# Fitting a helical minibinder to a DUF5071 protein

The DUF5071 domain-containing protein from Saprospira presents a mixed chemical problem. Aromatic rings and leucines lie beside acidic side chains and exposed backbone groups, so a binder must cover oily surface while supplying partners for the polar atoms it takes out of water.

Target sequence: MYFFRPPFIPKDKHDDLAVDILAQTEAEIWLPFAHELLEWLQDRNWPVAPLIAEVLKEELPQLEKEIAHILQTEDGHWKYDLLMLFGPDWPPSWRQMLAPLVFRPSRLDWEAEVDQIASEIYFDPFDMEEVQGLSWRPMEEGHPLAEKLQERFSTELLASQEEPKNWPKWRGRLQFELAKELGLDILVHYH

Starting binder, a 64-residue design with three helices: SSEPEILFSLAIKIFLILAERQREVGEDDEERAEAVENLTIILLRAVRKGNIKLLAKLYRYLKQ

Structure prediction before any mutation:
């Protein structure tokens, strides 16, 4: 098999010529080398990675076994980059392939944020127009936490909406209060 | 509604659903307890990141 290296397999991360040849190669010719091509997606910052992904997307259903195998490895960065590159075109029939990453992520998956990108693909689309119509007023009036948080996030905290530079701190405060009420210490929980 | 108001509203609505489910989980239902815990982690990290789209998707999922 390796007596002659196919001209569409990159020699290094900058081999644009190989990827140009790949883009002009019939899928039935490169599919037997899909495993090797997918290895070039281990770092989406490599110049060849997004270019290779664009070609492979056309035959994504043919790559199911190889992709499922990658998602079962301990290489969180490869899994994250693969989901970033293929997520927009993720076949609906592959939804359950993502479930372990969403509901039972490993520590390495969690550290690489694989659970986040998998969740973005896994859950059904939501109409953003419906989100724009939501009122922030507590619909769950009578729940002690909702009333407590509304008081804490009243004029002073929600007014920080006018200062986008303060949004990361505001989100961190909200996260902290929610975690406290649910009995979770995020840092200790995954220790 | 502004982006922070939308985030706040979604976060609280999701939190209340998950808190209720956490209290409903029986002591012998470890699989459901783990699922509720991991959905809570998704909520908390999406709040920290400001990921309104993920929060909206999670809310729809939980309302089913």
């Amino acid at each position: 098999m390796y007596f002659f290296r196919p001209p569409f397999i990159p020699k290094d991360k900058h081999d644009d010529l190989a990827v140009d040849i790949l883009a002009q190669t019939e899928a039935e010719i490169w599919l037997p080398f899909a495993h090797e091509l997918l290895e070039w997606l281990q770092d989406r910052n490599w110049p060849v990675a997004p270019l290779i992904a664009e070609v492979l997307k056309e035959e994504l259903p043919q790559l199911e076994k190889e992709i499922a195998h990658i998602l079962q490895t301990e290489d969180g960065h490869w899994k994250y980059d693969l989901l970033m590159l293929f997520g927009p075109d993720w076949p609906p029939s592959w939804r359950q392939m993502l479930a372990p990453l969403v509901f039972r992520p490993s520590r390495l998956d969690w550290e690489a944020e694989v659970d986040q990108i998998a969740s973005e693909i896994y859950f059904d689309p939501f109409d953003m127009e419906e989100v724009q119509g939501l009122s922030w007023r507590p619909m769950e009036e009578g729940h002690p936490l909702a009333e407590k948080l509304q008081e804490r996030f009243s004029t002073e905290l929600l007014a920080s909406q006018e200062e986008p530079k303060n949004w990361p701190k505001w989100r961190g405060r909200l996260q902290f209060e929610l975690a406290k009420e649910l009995g979770l210490d995020i840092l200790v929980h995954y220790h | 509604s502004s982006e922070p108001e939308i985030l706040f509203s979604l976060a609280i609505k999701i939190f209340l659903i998950l808190a209720e489910r956490q209290r409903e989980v029986g002591e012998d239902d470890e699989e459901r307890a783990e699922a509720v815990e991991n959905l809570t982690i998704i909520l908390l990290r999406a709040v920290r990141k400001g990921n309104i789209k993920l929060l909206a998707k999670l809310y729809r999922y939980l309302k089913q």

All structures and binding effects described here are computed, and none has been measured. Each step applies edits to the reference, the best design so far. Residues numbered up to 64 belong to the binder, and those above 100 belong to the target.

## Helix 2 and the start of helix 1

Step 1 combines R45N and A56I. Binder Arg45 forms a salt bridge with target Asp115, hydrogen-bonds to the Trp110 backbone and rests against Trp110 and Gln116, while Ala56 only grazes Phe126 and Val131. If these edits are made, the binder is predicted to bind far worse, so the reference stands. No reliable bound arrangement emerges. Asparagine lacks arginine's reach and charge, a plausible cause, although added bulk at 56 may contribute.

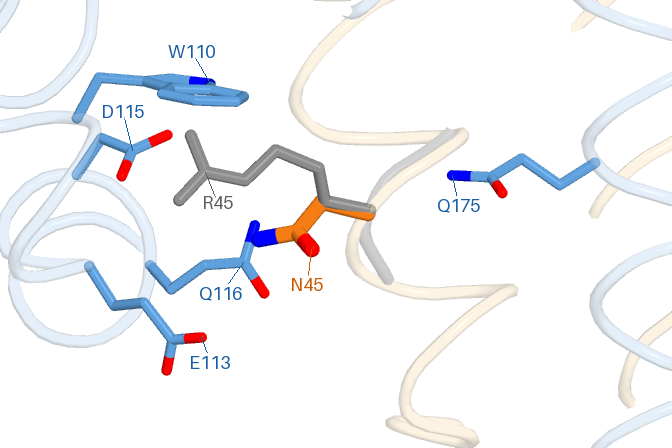
R45N overlaid on the reference pose near Trp110, Glu113, Asp115 and Gln116, with the old side chain gray, the new one orange and target residues blue. The close-ups each come from a single predicted structure, whose polar contacts are dashed; the text follows the consensus of the predictions, so the two can differ.

Step 2 makes S1M, P4E and A19K. Pro4 sits against target Trp167 and Trp170, whereas Ser1 and Ala19 merely brush Gln132 and Leu182, respectively. Owing to these edits, the modelled complex weakens, and they are dropped. The binder shifts, leaving Glu4 near His143, Lys19 near Ser160 and Met1 without a lasting partner. Phe8, Leu10 and Phe15 each lose some hydrophobic packing. Placing a carboxylate where proline meets tryptophans may drive the move.

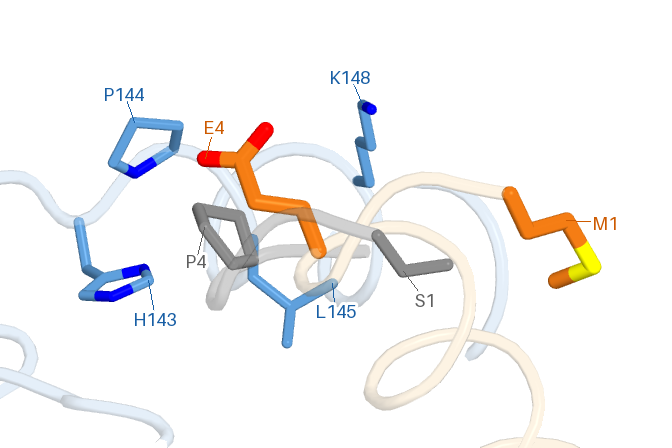
P4E and S1M, with the old binder overlaid on the new pose near target His143, Pro144, Leu145 and Lys148.

Step 3 pairs E5D with L44V. Glu5 hardly reaches Gln161, while Leu44 nestles against Gln175, Leu178 and Ala179 and hydrogen-bonds to Gln175 through its backbone. This variant's predicted engagement with the target fades sharply, and it is set aside. It cannot be placed with confidence. Valine is shorter than leucine and less suited to a helix, which may spoil the fit, but aspartate is also a poor helix former.

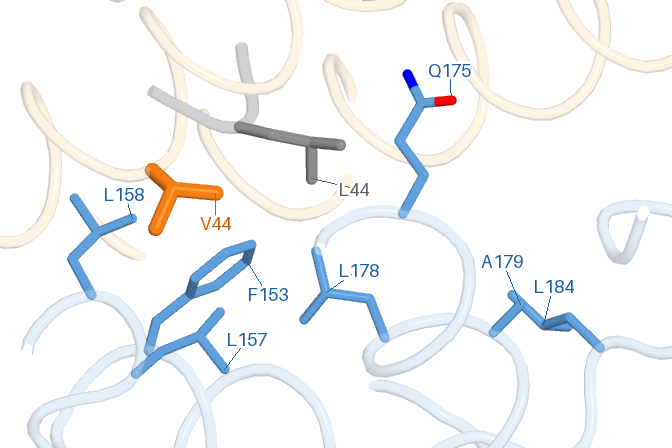
L44V among target residues including Gln175, Leu178, Ala179 and Leu184.

## The middle of helix 2 and its neighbours

Step 4 introduces N38Q and I41H. Asn38 hydrogen-bonds to the Phe103 backbone and lies against Phe103 and Pro105, and Ile41 contacts Trp110 and Tyr190. With both edits, the binder is expected to bind better, and it becomes the reference. Gln38 keeps the packing and now hydrogen-bonds to Asp115 and the Val102 backbone, while His41 makes only glancing contacts. Glutamine's extra reach is an attractive explanation, though neither edit is tested alone.

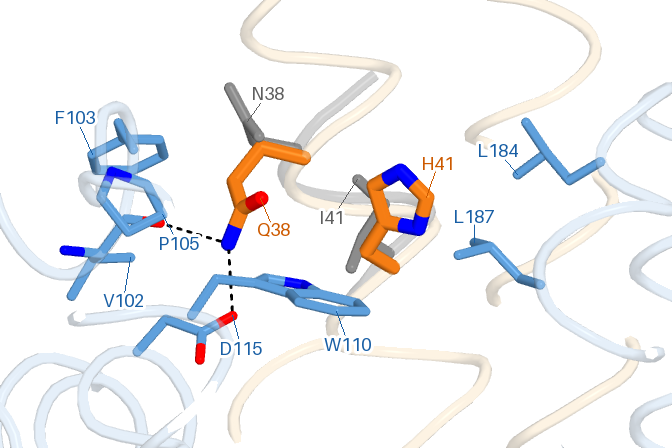
N38Q and I41H with target Val102, Phe103, Pro105, Trp110 and Asp115.

Step 5 tries H41F, R48G and Y61F. His41 skims Trp110 and Leu184, Arg48 lies along Gly172 and Gln175 and hydrogen-bonds to the latter, and Tyr61 leans on Phe123. Owing to these edits, the computed complex weakens greatly, leaving the reference in place. Phe41 finds Leu184, Ile186 and His189, and Phe61 adds Phe126, but Gly48 retains only a backbone bond to Arg171, and Gln38 loses its hydrogen bonds. Added packing apparently cannot offset the polar losses, and glycine may also loosen the helix.

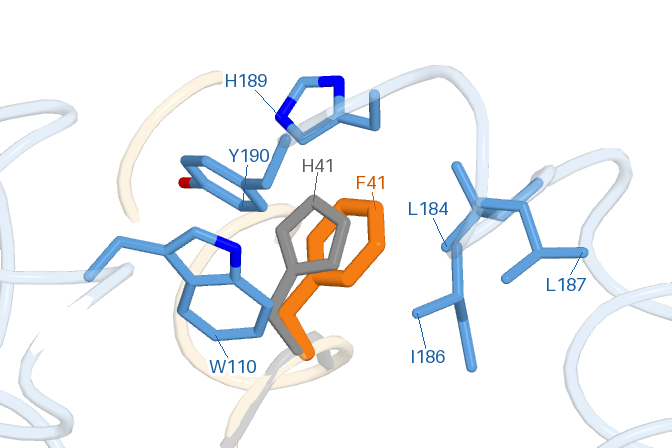
H41F beside target Trp110, Leu184, Ile186, His189 and Tyr190.

Step 6 combines I42F and N51S. The Ile42 backbone hydrogen-bonds to Gln116, and Asn51 hydrogen-bonds to Glu120. The variant's engagement is predicted to fall steeply, so neither edit is kept. Phe42 presses on Val102, Ser119 and Phe123, Ser51 loses the Glu120 bond, and Gln38 again gives up its hydrogen bonds. The large ring may push helix 2 out of position, though the shortened side chain at 51 could also matter.

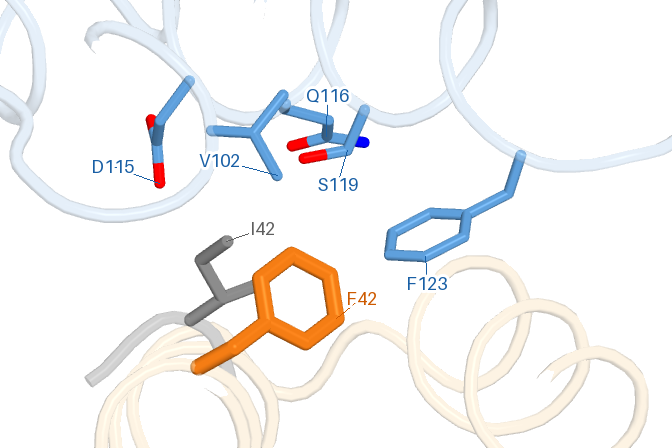
I42F with target Val102, Asp115, Gln116, Ser119 and Phe123.

Step 7 makes L16Y, I42T and L54N. Leu16 touches His143, Leu145 and Ala146, Ile42 has its backbone bond to Gln116, and Leu54 covers Ser119 and Glu120. If all three are made, predicted binding is far worse, and the reference stays. There is no dependable pose to inspect. Each edit adds a polar group to a hydrocarbon position, so the cost of burying those groups is a reasonable suspect.

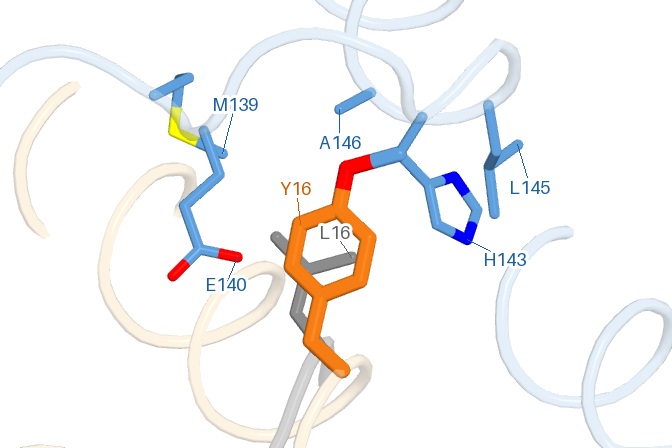
L16Y near target Met139, Glu140, His143, Leu145 and Ala146.

Step 8 pairs G50I with L54E. Gly50, in the loop after helix 2, just reaches Arg171, and Leu54 rests on Ser119 and Glu120. With this pair, the complex is expected to weaken severely, and the edits are discarded. The binder's placement is again uncertain. Glu54 could repel target Glu120, while isoleucine may not allow a turn that glycine makes easily.

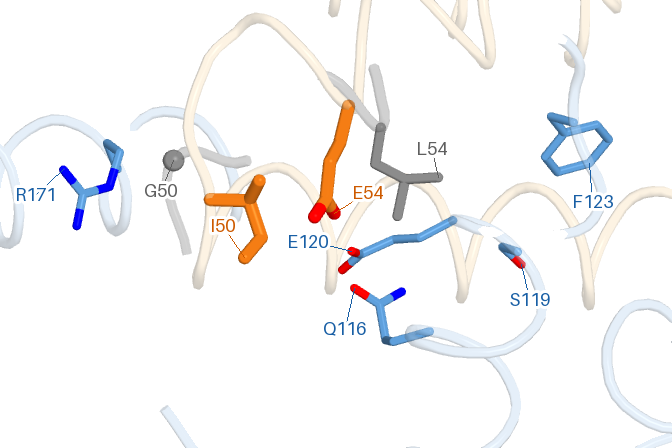
L54E and G50I overlaid on the reference pose near target Ser119, Glu120, Phe123 and Arg171.

## The face of helix 1

Step 9 introduces K13R and F15L. Lys13 lies on Leu134, and Phe15 sits among Leu145, Leu149, Leu178, Glu181 and Leu182. This variant's predicted engagement intensifies, making it the reference. Arg13 adds a hydrogen bond to the Ser135 backbone, and Leu15 keeps the old neighbours except Leu149. Contacts also change near the start of helix 1, suggesting that the pair lets it settle more comfortably.

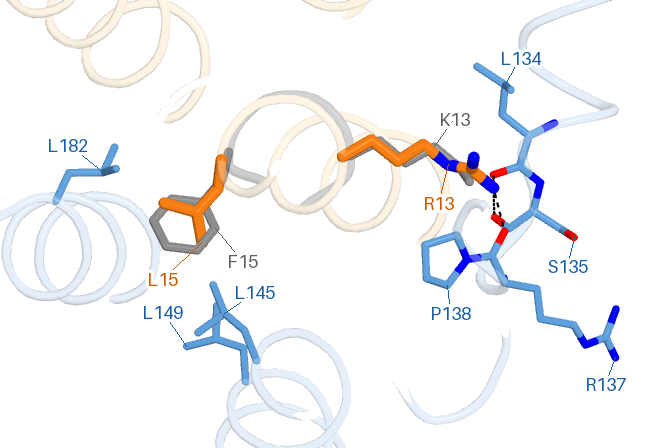
F15L and K13R with target Leu134, Ser135, Leu145, Leu149 and Leu182.

Step 10 tries L15K and I42E. Leu15 occupies that leucine-rich patch, and the Ile42 backbone still bonds to Gln116. If these edits are made, the binder is expected to bind much worse, so they go no further. No convincing complex is found. Both edits put charge in place of hydrocarbon, and nearby Glu181 seems insufficient to compensate for taking those charges out of water.

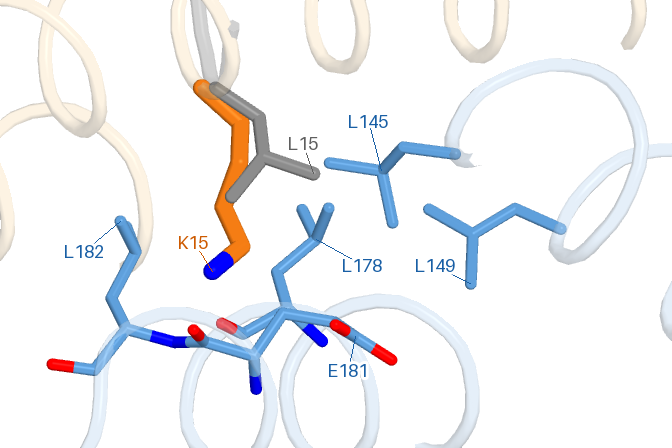
L15K overlaid on the reference pose among target Leu145, Leu149, Leu178, Glu181 and Leu182.

Step 11 combines F8V and S9N. Phe8 contacts Trp136, Leu149, Gln150, Phe153, Trp170 and Leu174, and Ser9 hydrogen-bonds to the Ser135 backbone. After these edits, the modelled complex holds about as well as before, and the reference is unchanged. Val8 still reaches the aromatic residues, while Asn9 preserves the bond and packs against Trp136. Keeping those aromatic contacts may be enough, or Asn9 may offset a loss.

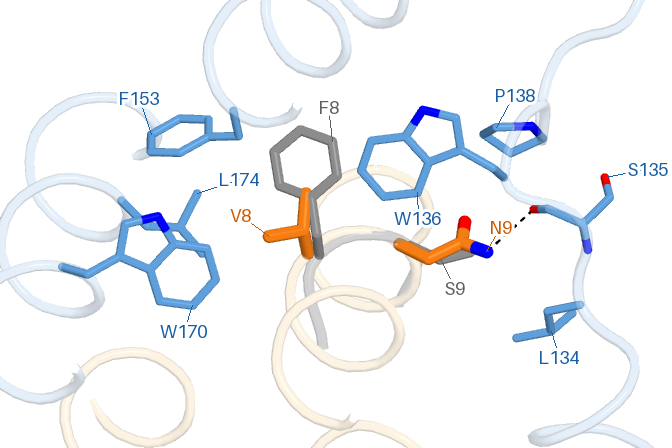
F8V and S9N with target Ser135, Trp136, Phe153, Trp170 and Leu174.

## The rim and helix 3

Step 12 makes A19K, E34Q and R60G. Ala19 grazes Leu182, Glu34 has no regular target partner, and Arg60 hydrogen-bonds to the Pro125 backbone. The variant's engagement is predicted to grow, and all three edits enter the reference. Lys19 lies along Leu145 and bonds to the Glu181 backbone, while Gln34 and Gly60 touch the target only lightly. Lysine may supply the gain, but it is not isolated. Its presence here suggests that the other edits caused the decline in step 2.

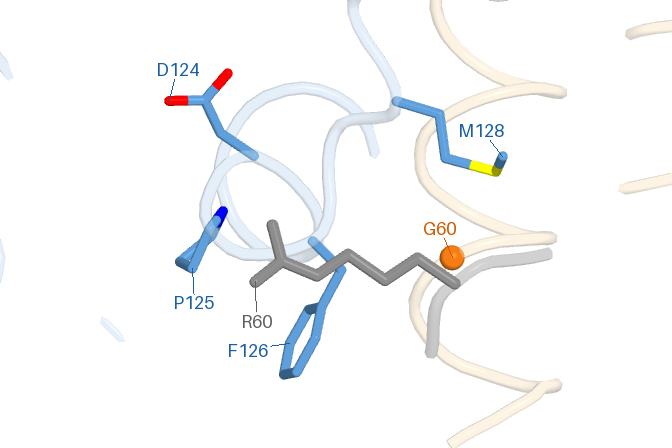
R60G beside target Asp124, Pro125, Phe126 and Met128.

Step 13 pairs R13K with G60K. Arg13 bonds to the Ser135 backbone and now rests on Met139, while Gly60 brushes Phe126 and Met128. If both are made, the binder is predicted to bind about equally well, so the reference remains. Lys13 keeps Met139 but loses the bond, Lys60 bonds to the Pro125 backbone, and Lys57 loses its salt bridge to Asp124. These gains and losses may cancel, or each may matter little.

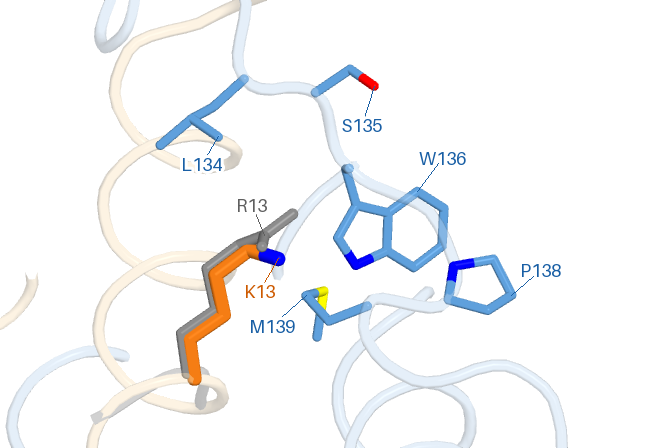
R13K near target Leu134, Ser135, Trp136 and Met139.

## Along the face of helix 2

Step 14 tries L7K, L18I and I42M. Leu7 lies against Trp167 and Trp170, Leu18 skims Leu182, and Ile42 contacts Ser119 as well as bonding to Gln116. Owing to these edits, the computed complex weakens greatly, and they are dropped. Ile18 and Met42 gain packing with Leu182 and Phe123, respectively, but Lys7 scarcely reaches Trp167 and Pro4 leaves Trp170. Uncovering the tryptophans is a likely cost, although methionine may also fit poorly.

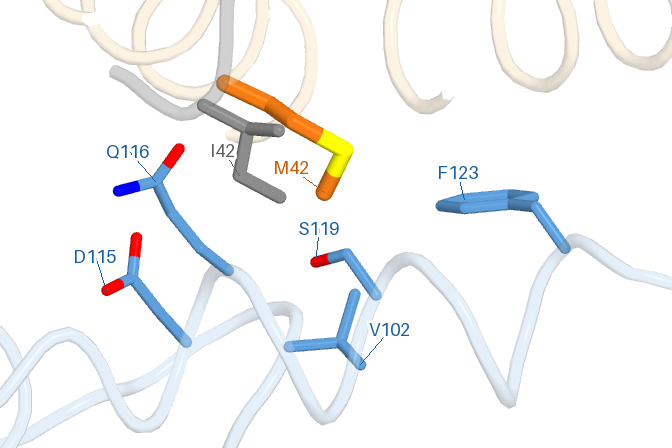
I42M with target Val102, Gln116, Ser119 and Phe123.

Step 15 combines R13K and H41R. Arg13 contacts Ser135 and Met139 as before, and His41 now leans on Tyr190. This variant's predicted engagement remains roughly steady, and the reference is retained. Lys13 again loses the Ser135 bond, and Arg41 only brushes Trp110, Leu184 and Val188. Neither lost contact appears essential.

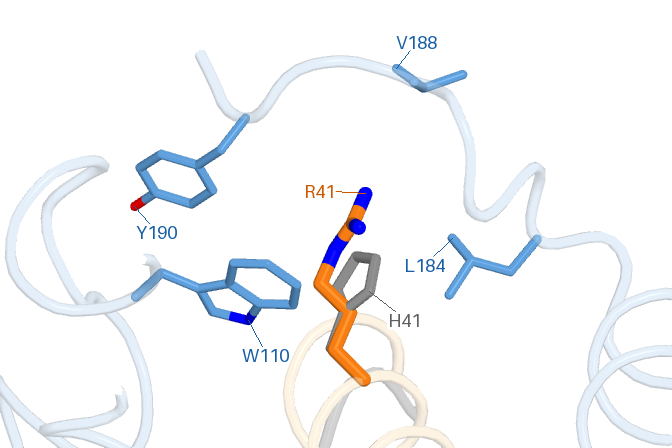
H41R near target Trp110, Leu184, Val188 and Tyr190.

Step 16 makes H41Y and N51K, altering the residues that touch Tyr190 and hydrogen-bond to Glu120, respectively. With these edits, the binder is expected to bind about as well, and they are not carried forward. Tyr41 settles against Leu184 and His189, and Lys51 forms a salt bridge with Glu120. Each seems to exchange one workable interaction for another.

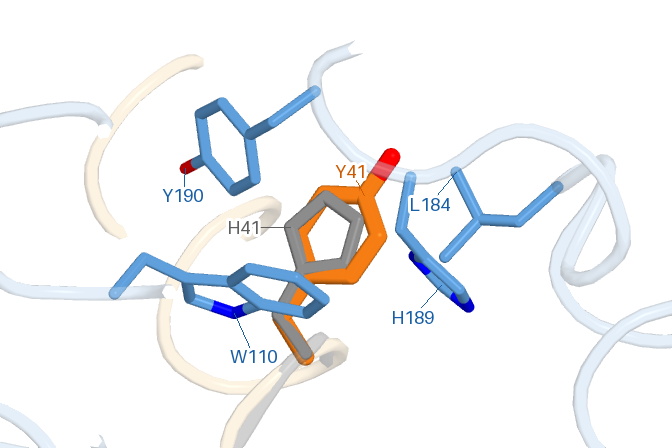
H41Y with target Trp110, Leu184, His189 and Tyr190.

Step 17 introduces L15F, Q38I and A56L. Leu15 sits in the leucine-rich patch, Gln38 bonds to Asp115 and the Val102 backbone, and Ala56 contacts Met128. Owing to these edits, the complex is predicted to weaken drastically, so the reference stands. No trustworthy pose results. Earlier references accommodate Phe15, so suspicion falls on isoleucine's inability to replace glutamine's hydrogen bonds, or on crowding at 56.

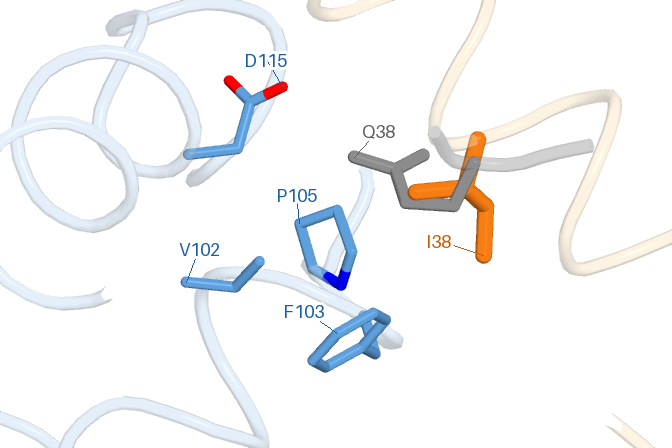
Q38I overlaid on the reference pose near target Val102, Phe103, Pro105 and Asp115.

## The whole interface

The best design is the reference from step 12, carrying K13R, F15L, A19K, E34Q, N38Q, I41H and R60G. It is predicted to bind far better than the starting design, with a confidently modelled interface.

Its sequence: SSEPEILFSLAIRILLILKERQREVGEDDEERAQAVEQLTHILLRAVRKGNIKLLAKLYGYLKQ

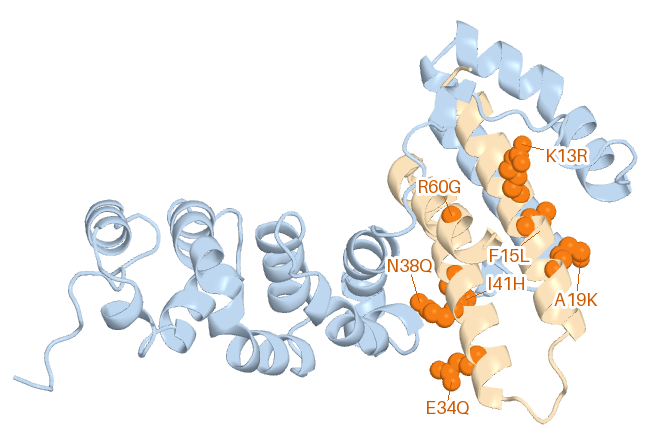
The final complex, with the target pale blue, the binder pale orange and side chains that differ from the start shown as orange spheres.

On helix 1, the predictions favor nonpolar residues: Pro4 and Leu7 against target Trp167 and Trp170, phenylalanine or valine at 8, and leucine at 15 and 16. On helix 2, they favor long polar side chains, with Gln38 and Arg45 reaching Asp115 and Arg48 reaching Gln175, alongside aliphatic Ile42 and Leu44. On helix 3, they favor leucine at 54, over Ser119 and Glu120. Lys19 appears to suit the rim, asparagine or lysine at 51 can partner Glu120, and positions 13, 41 and 60 allow some variety.

Because every step combines edits, the cautions are inferences too. The predictions argue against charge at 4, 7 and 15, polar residues at 54, shorter side chains at 44, 45 and 48, a nonpolar residue at 38 and extra bulk at 56. They particularly favor keeping Ile42, since every variant that replaces it is predicted to bind far worse.